Student: The site includes a cysteine right behind the target's N-terminal methionine. The target is a HypC/HybG/HupF family hydrogenase formation chaperone from Gammaproteobacteria, with this sequence: MCLGVPAQIIAIADAEQQLVTVSLNGLKRDVNAACVWTETPETLLEQWVLVHVGFALAIVSEQEANETLELIQQMGCNDEIH

The starting design is a helical minibinder of 69 residues: SEPARIRMLIRRSKAAWRELVRLLKALVRGGGGPRGERIMRAVRRQRRRWRRLVDELVRRVAAYRRANQ

Co-folded model of the target and the binder:
């Protein structure tokens, strides 16, 4: 992956472990949300996040998420891009 | 502190990611000739910077969680 992959938080998977469930194109997985965690984790629901190596690294806007997904498709993005 | 350094890395990683996106848009729009080659070199540099920041961030977050479990 040459860019982080945007995904939307759809659930708090484990508040003690700071895990959230994210969804991209209907595919769901749990990721570590420690980087974005707050005292009110329910505010994370519906937010878009940049996902890399199982971590939600940062909250991004829906517009930023859509732009990033379009770039990923256009570039055929992989780890071998020079 | 370790939490403060992690927050700084989050900020820097997001900023570096935004700059990488900006450069990629510029490349897609007009990436031919000597100007295109200059943009591609900037893309490569910025991708390396973004990757280094993210790798460091992930390492520190993982270590911090283990130490505070």
């Amino acid at each position: 992956m040459c860019l982080g992959v945007p995904a939307q938080i759809i659930a708090i998977a484990d508040a003690e472990q700071q895990l959230v469930t994210v969804s991209l194109n209907g595919l769901k997985r749990d990721v570590n949300a420690a980087c974005v965690w707050t005292e009110t984790p329910e505010t994370l629901l519906e937010q878009w996040v940049l996902v890399h190596v199982g971590f939600a690294l940062a909250i991004v806007s829906e517009q930023e998420a859509n732009e990033t997904l379009e770039l990923i498709q256009q570039m055929g993005c992989n780890d071998e891009i020079h | 502190s370790e939490p403060a350094r992690i927050r700084m890395l989050i900020r820097r990683s997001k900023a570096a990611w935004r700059e990488l996106v900006r450069l990629l848009k510029a490349l897609v729009r007009g990436g031919g000739g000597p100007r295109g080659e200059r943009i591609m070199r900037a893309v490569r540099r910025q991708r390396r910077r973004w990757r280094r920041l993210v790798d460091e961030l992930v390492r520190r977050v993982a270590a911090y969680r283990r130490a505070n479990q």

How should I read the comparisons?

Tutor: The structures and outcomes are all computed, not measured, so real binding may differ. Each mutant is compared with the working design, the best one so far.

Student: Does the binder lose or gain affinity with R47T?

Tutor: It is predicted to lose affinity. Arg47, on the binder's second helix, rests against that cysteine, the target's Cys2. With threonine, the binder cannot be placed reliably. A short, branched side chain may suit the helix poorly, but there are no dependable contacts to explain the loss.

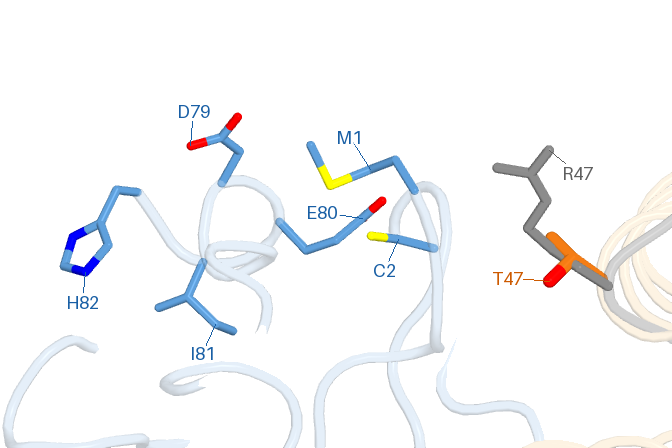
R47T near target Met1 and Cys2, with the old side chain in gray, the new one in orange and target residues in blue. These views use one predicted model apiece and draw its polar contacts as dashes; the description keeps to bonds found in a majority of the models.

Student: Does L57F improve binding, or is it a liability?

Tutor: It's a severe liability in the prediction. The binder's Leu57, on the second helix, sits against Cys35 in a target loop. The mutant has no trustworthy bound arrangement, perhaps because a rigid aromatic ring needs more room than this spot offers.

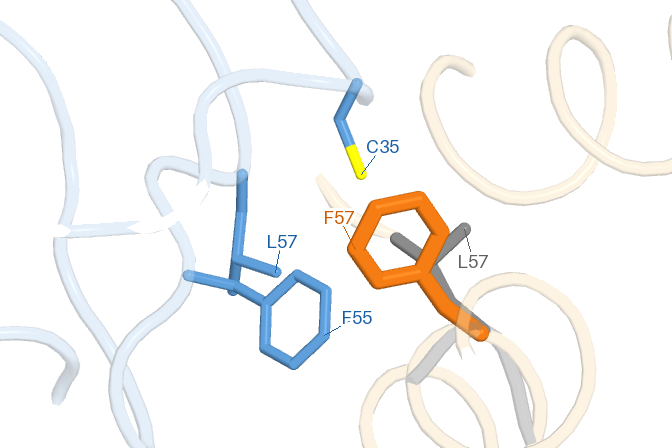
L57F laid onto the working design's pose, beside target Cys35, Phe55 and Leu57.

Student: I'm worried R47M might wreck binding. Should I be?

Tutor: No, it seems to leave predicted binding alone. Methionine only grazes target Met1, Cys2 and Ile81, while binder Arg65 picks up a hydrogen bond to target Asn32. The positive charge at 47 appears dispensable, but with no gain, arginine stays.

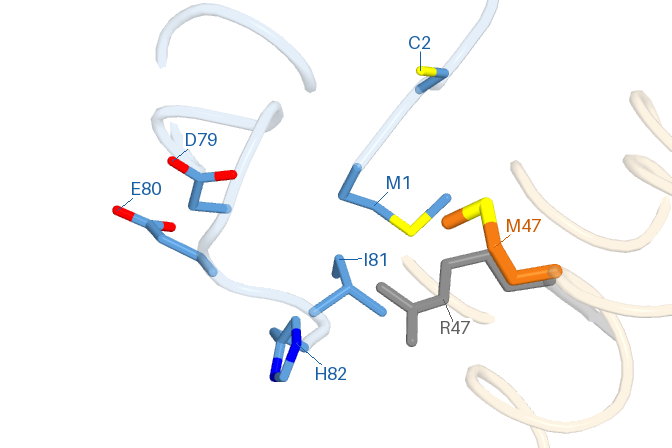
R47M among target Met1, Cys2, Ile81 and His82.

Student: Is affinity lost or gained with I10T?

Tutor: Predicted affinity rises by a large margin. Ile10, on the binder's first helix, presses against target Cys35, whereas threonine just brushes the target's Cys35 and Leu57. A smaller, more polar side chain may relieve crowding, although these contacts alone don't explain so large a gain. The working design now carries Thr10.

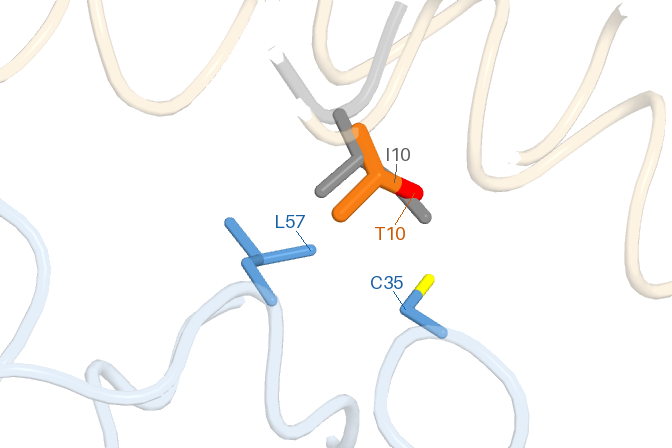
I10T beside target Cys35 and Leu57.

Student: Is V28H an improvement or a liability?

Tutor: It's predicted to be a major liability. Val28, on the binder's first helix, skims Leu71 and Gln74 on a target helix. Histidine lies against Gln74 and hydrogen-bonds to it, but binder Leu24 loses contact with target Met75. The new polar contact may come at the expense of more useful nonpolar packing.

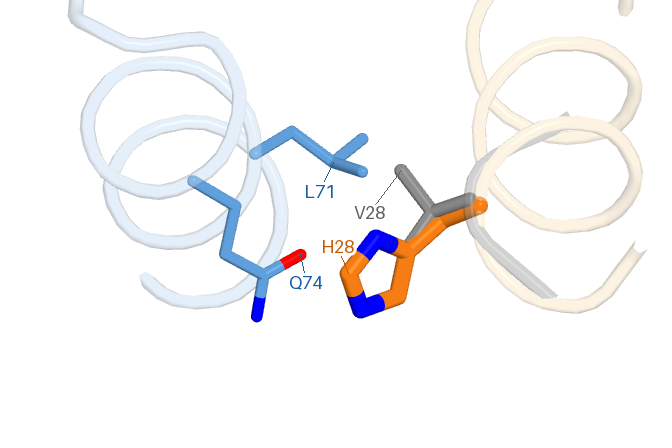
V28H beside target Leu71 and Gln74.

Student: Should I worry about K14L?

Tutor: Not in this design, where modelled binding is about the same. Lys14, on the binder's first helix, touches target Ala58 and hydrogen-bonds to the backbone of target Ile59. Leucine keeps the Ala58 contact but cannot make that bond. Elsewhere, binder Val61 trades target Phe55 for Ala34 and Cys35, and binder Lys25 loses its packing against target Glu67. The edit isn't kept.

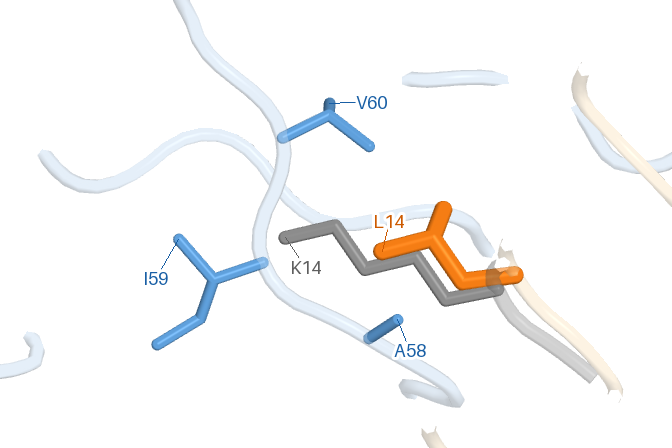
K14L beside target Ala58, Ile59 and Val60.

Student: Does K25R gain or lose affinity?

Tutor: It is expected to lose affinity. Lys25, on the binder's first helix, lies along target Glu67 and Leu71 and forms a salt bridge with Glu67. Arginine retains the bridge and the Leu71 contact, but not the close packing with Glu67. That suggests shape matters here as well as charge.

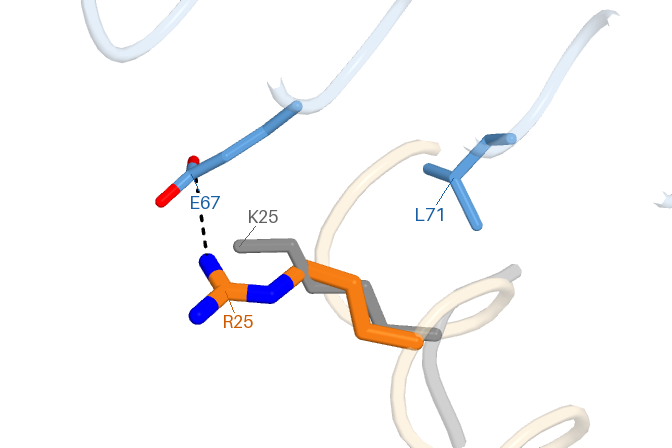
K25R beside target Glu67 and Leu71.

Student: Does V61N help binding or hinder it?

Tutor: It greatly hinders predicted binding. Val61, on the binder's second helix, leans on target Phe55, and with asparagine the binder's placement becomes uncertain. A polar amide is probably a poor substitute for a nonpolar side chain against that ring.

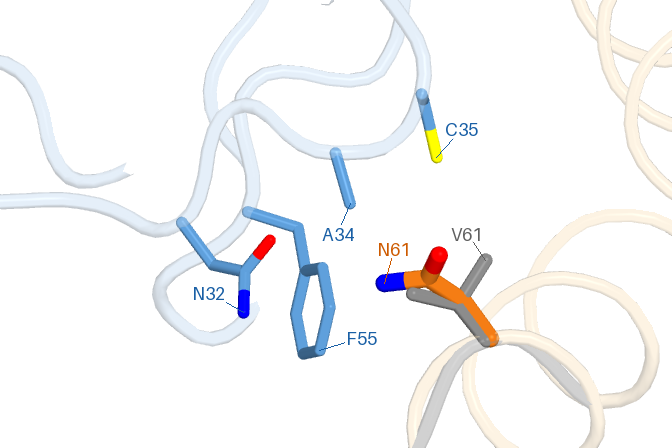
V61N laid onto the working design's pose, near target Asn32, Ala34, Cys35 and Phe55.

Student: Is there reason to fear that V28F harms binding?

Tutor: Yes, binding is predicted to worsen sharply. Phenylalanine replaces valine's light touch with fuller contact against target Leu71, Gln74 and Met75, while binder Lys25 loses its packing against target Glu67. Both histidine and phenylalanine add contact at 28 and disturb a neighbor, so the position probably has little room for a ring.

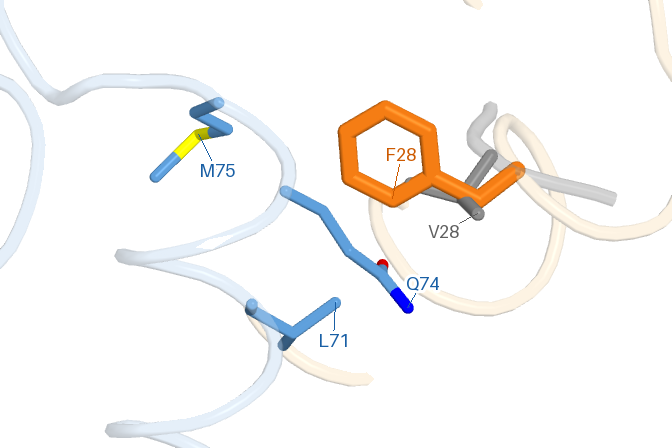
V28F beside target Leu71, Gln74 and Met75.

Student: Which way does affinity move with R47L?

Tutor: Neither gain nor loss is predicted. In the working design, Arg47 lies against target Met1 and Cys2, while leucine makes only glancing contact with Cys2. As with methionine, loosening that contact seems to cost little. Arginine is retained.

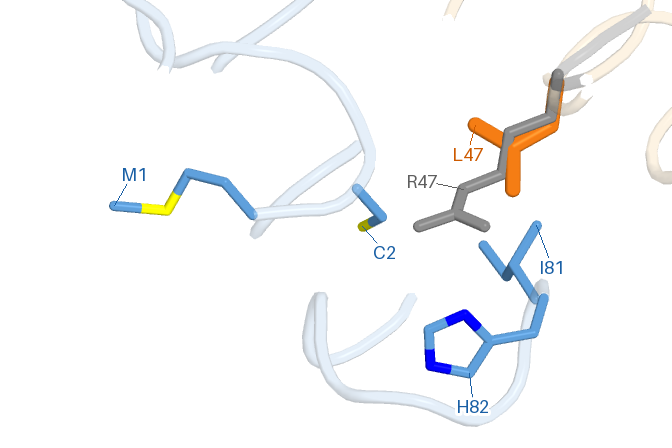
R47L among target Met1, Cys2, Ile81 and His82.

Student: Does R47W improve binding, or is it a liability?

Tutor: It improves predicted binding. Tryptophan keeps the contact with target Met1 and adds a hydrogen bond to the backbone of Cys2. Its broad ring and NH donor plausibly suit a chain end that offers both a nonpolar side chain and accessible backbone. Trp47 joins Thr10 in the working design.

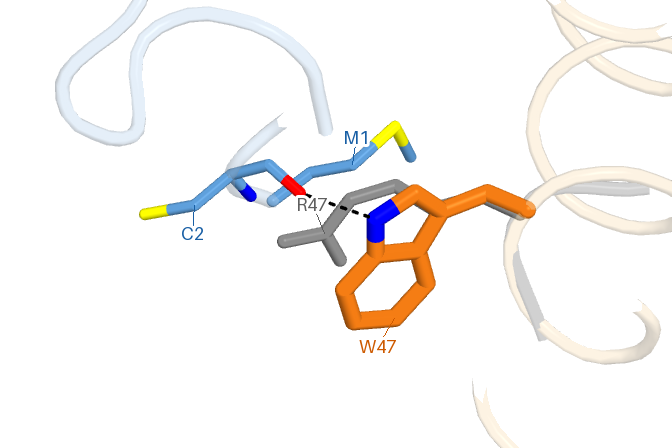
R47W beside target Met1 and Cys2.

Student: With Trp47 in place, should K14L concern me?

Tutor: Yes, binding is now predicted to worsen. Leucine again touches target Ala58 and gives up the bond to the Ile59 backbone. This time binder Val61 gains no new partners, which may be why the loss shows.

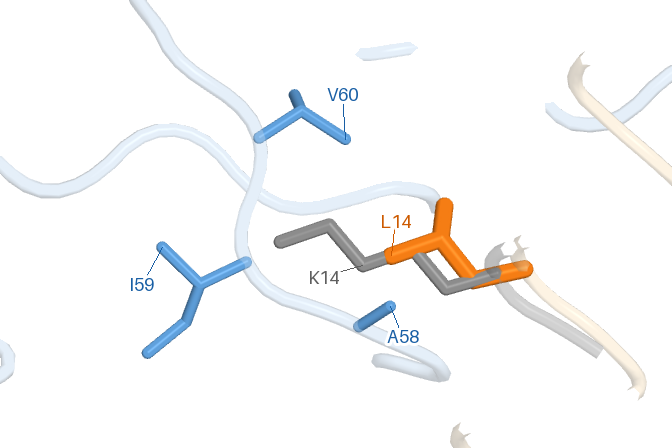
K14L in the Trp47 design, beside target Ala58, Ile59 and Val60.

Student: Does the R65Q mutant lose or gain affinity?

Tutor: It gains affinity in the prediction. Arg65, near the end of the binder's second helix, hydrogen-bonds to the backbone of target Gln17. Glutamine bonds instead to Gln18 and Asn32 on the target's strands. Its shorter side chain can both donate and accept hydrogen bonds, which may match this polar patch better. Gln65 is carried forward.

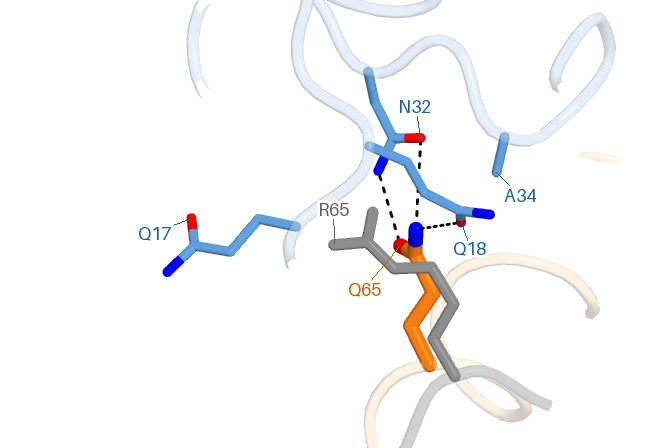
R65Q near target Gln17, Gln18, Asn32 and Ala34.

Student: Alongside Gln65, is K14L an asset or a liability?

Tutor: It's a predicted liability. The contact with target Ala58 survives and the bond to Ile59 goes. Binder Trp50 gains contact with target Gly4, but apparently that doesn't compensate, so Lys14 stays.

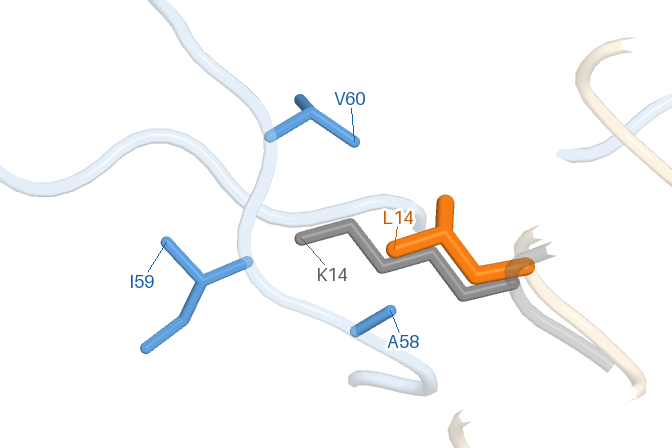
K14L in the Gln65 design, beside target Ala58, Ile59 and Val60.

Student: I'm worried W47Q might spoil binding. Should I be?

Tutor: No, computed binding hardly changes. Glutamine keeps the hydrogen bond to the backbone of target Cys2 and nestles against that residue, though both it and binder Val43 lose touch with target Met1. The shared bond may therefore matter more than tryptophan's ring. The working design keeps Trp47.

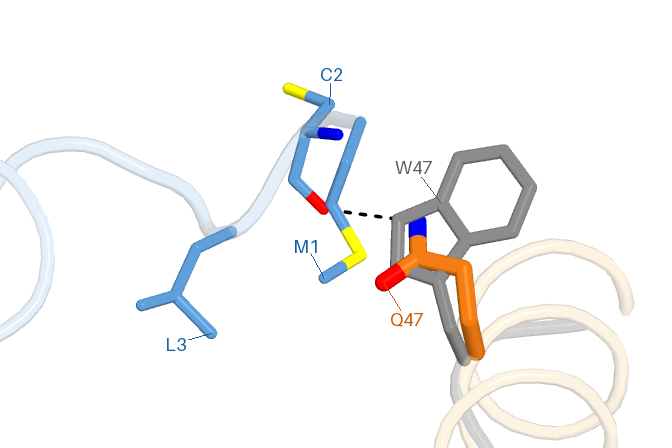
W47Q beside target Met1, Cys2 and Leu3.

Student: Does L57V cost affinity or add to it?

Tutor: Neither, by prediction. Valine only just reaches target Cys35, which the binder's Leu57 meets more fully. Given the earlier phenylalanine result, this position seems to tolerate shrinking better than enlargement. Leucine remains.

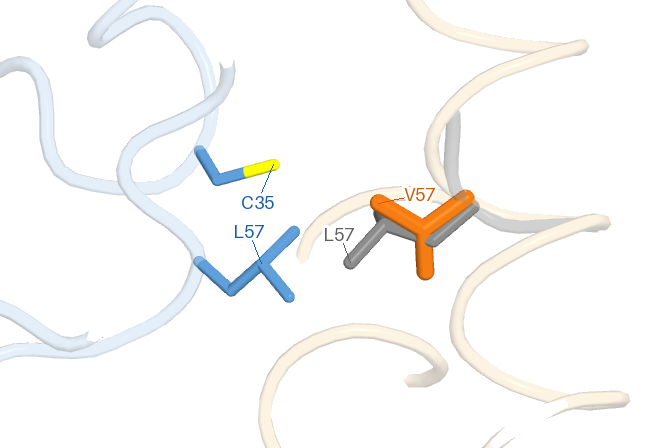
L57V beside the target's Cys35 and Leu57.

Student: Which design comes out best overall?

Tutor: The one carrying I10T/R47W/R65Q. It is predicted to bind far better than the start, and its interface is modelled with confidence. Its sequence is: SEPARIRMLTRRSKAAWRELVRLLKALVRGGGGPRGERIMRAVRRQWRRWRRLVDELVRRVAAYQRANQ

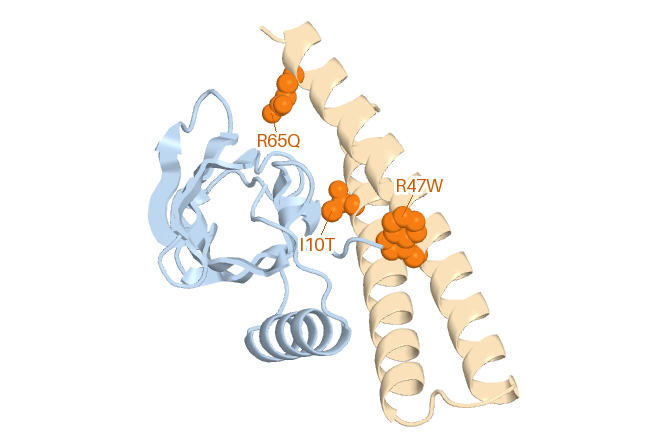
The whole final complex, with the target in pale blue, the binder in pale orange and the I10T/R47W/R65Q side chains as orange spheres.

Student: So what does this target want from a binder?

Tutor: The predictions favor a nonpolar face with well-placed polar contacts around it. On the binder's first helix, Trp17, Val21 and Leu24 together cover target Leu3, Leu50, Leu71 and Met75, while Arg18 pairs with target Glu64. On the second, Trp50, Val54 and Val58 meet the target's His52, Leu57 and Phe55. Those binder positions aren't varied, so their importance is inferred from contacts alone.

Among the edited binder positions, the predictions favor threonine over isoleucine at 10, lysine at 14 to reach the target's backbone, and lysine over arginine at 25. They favor tryptophan or glutamine at 47, bonded to the backbone of target Cys2, and glutamine at 65, facing target Gln18 and Asn32. Modest nonpolar side chains suit the rest: valine at 28 and 61, and leucine or valine at 57. They argue against threonine at 47, asparagine at 61 and rings at 28 or 57, even where a ring adds contact.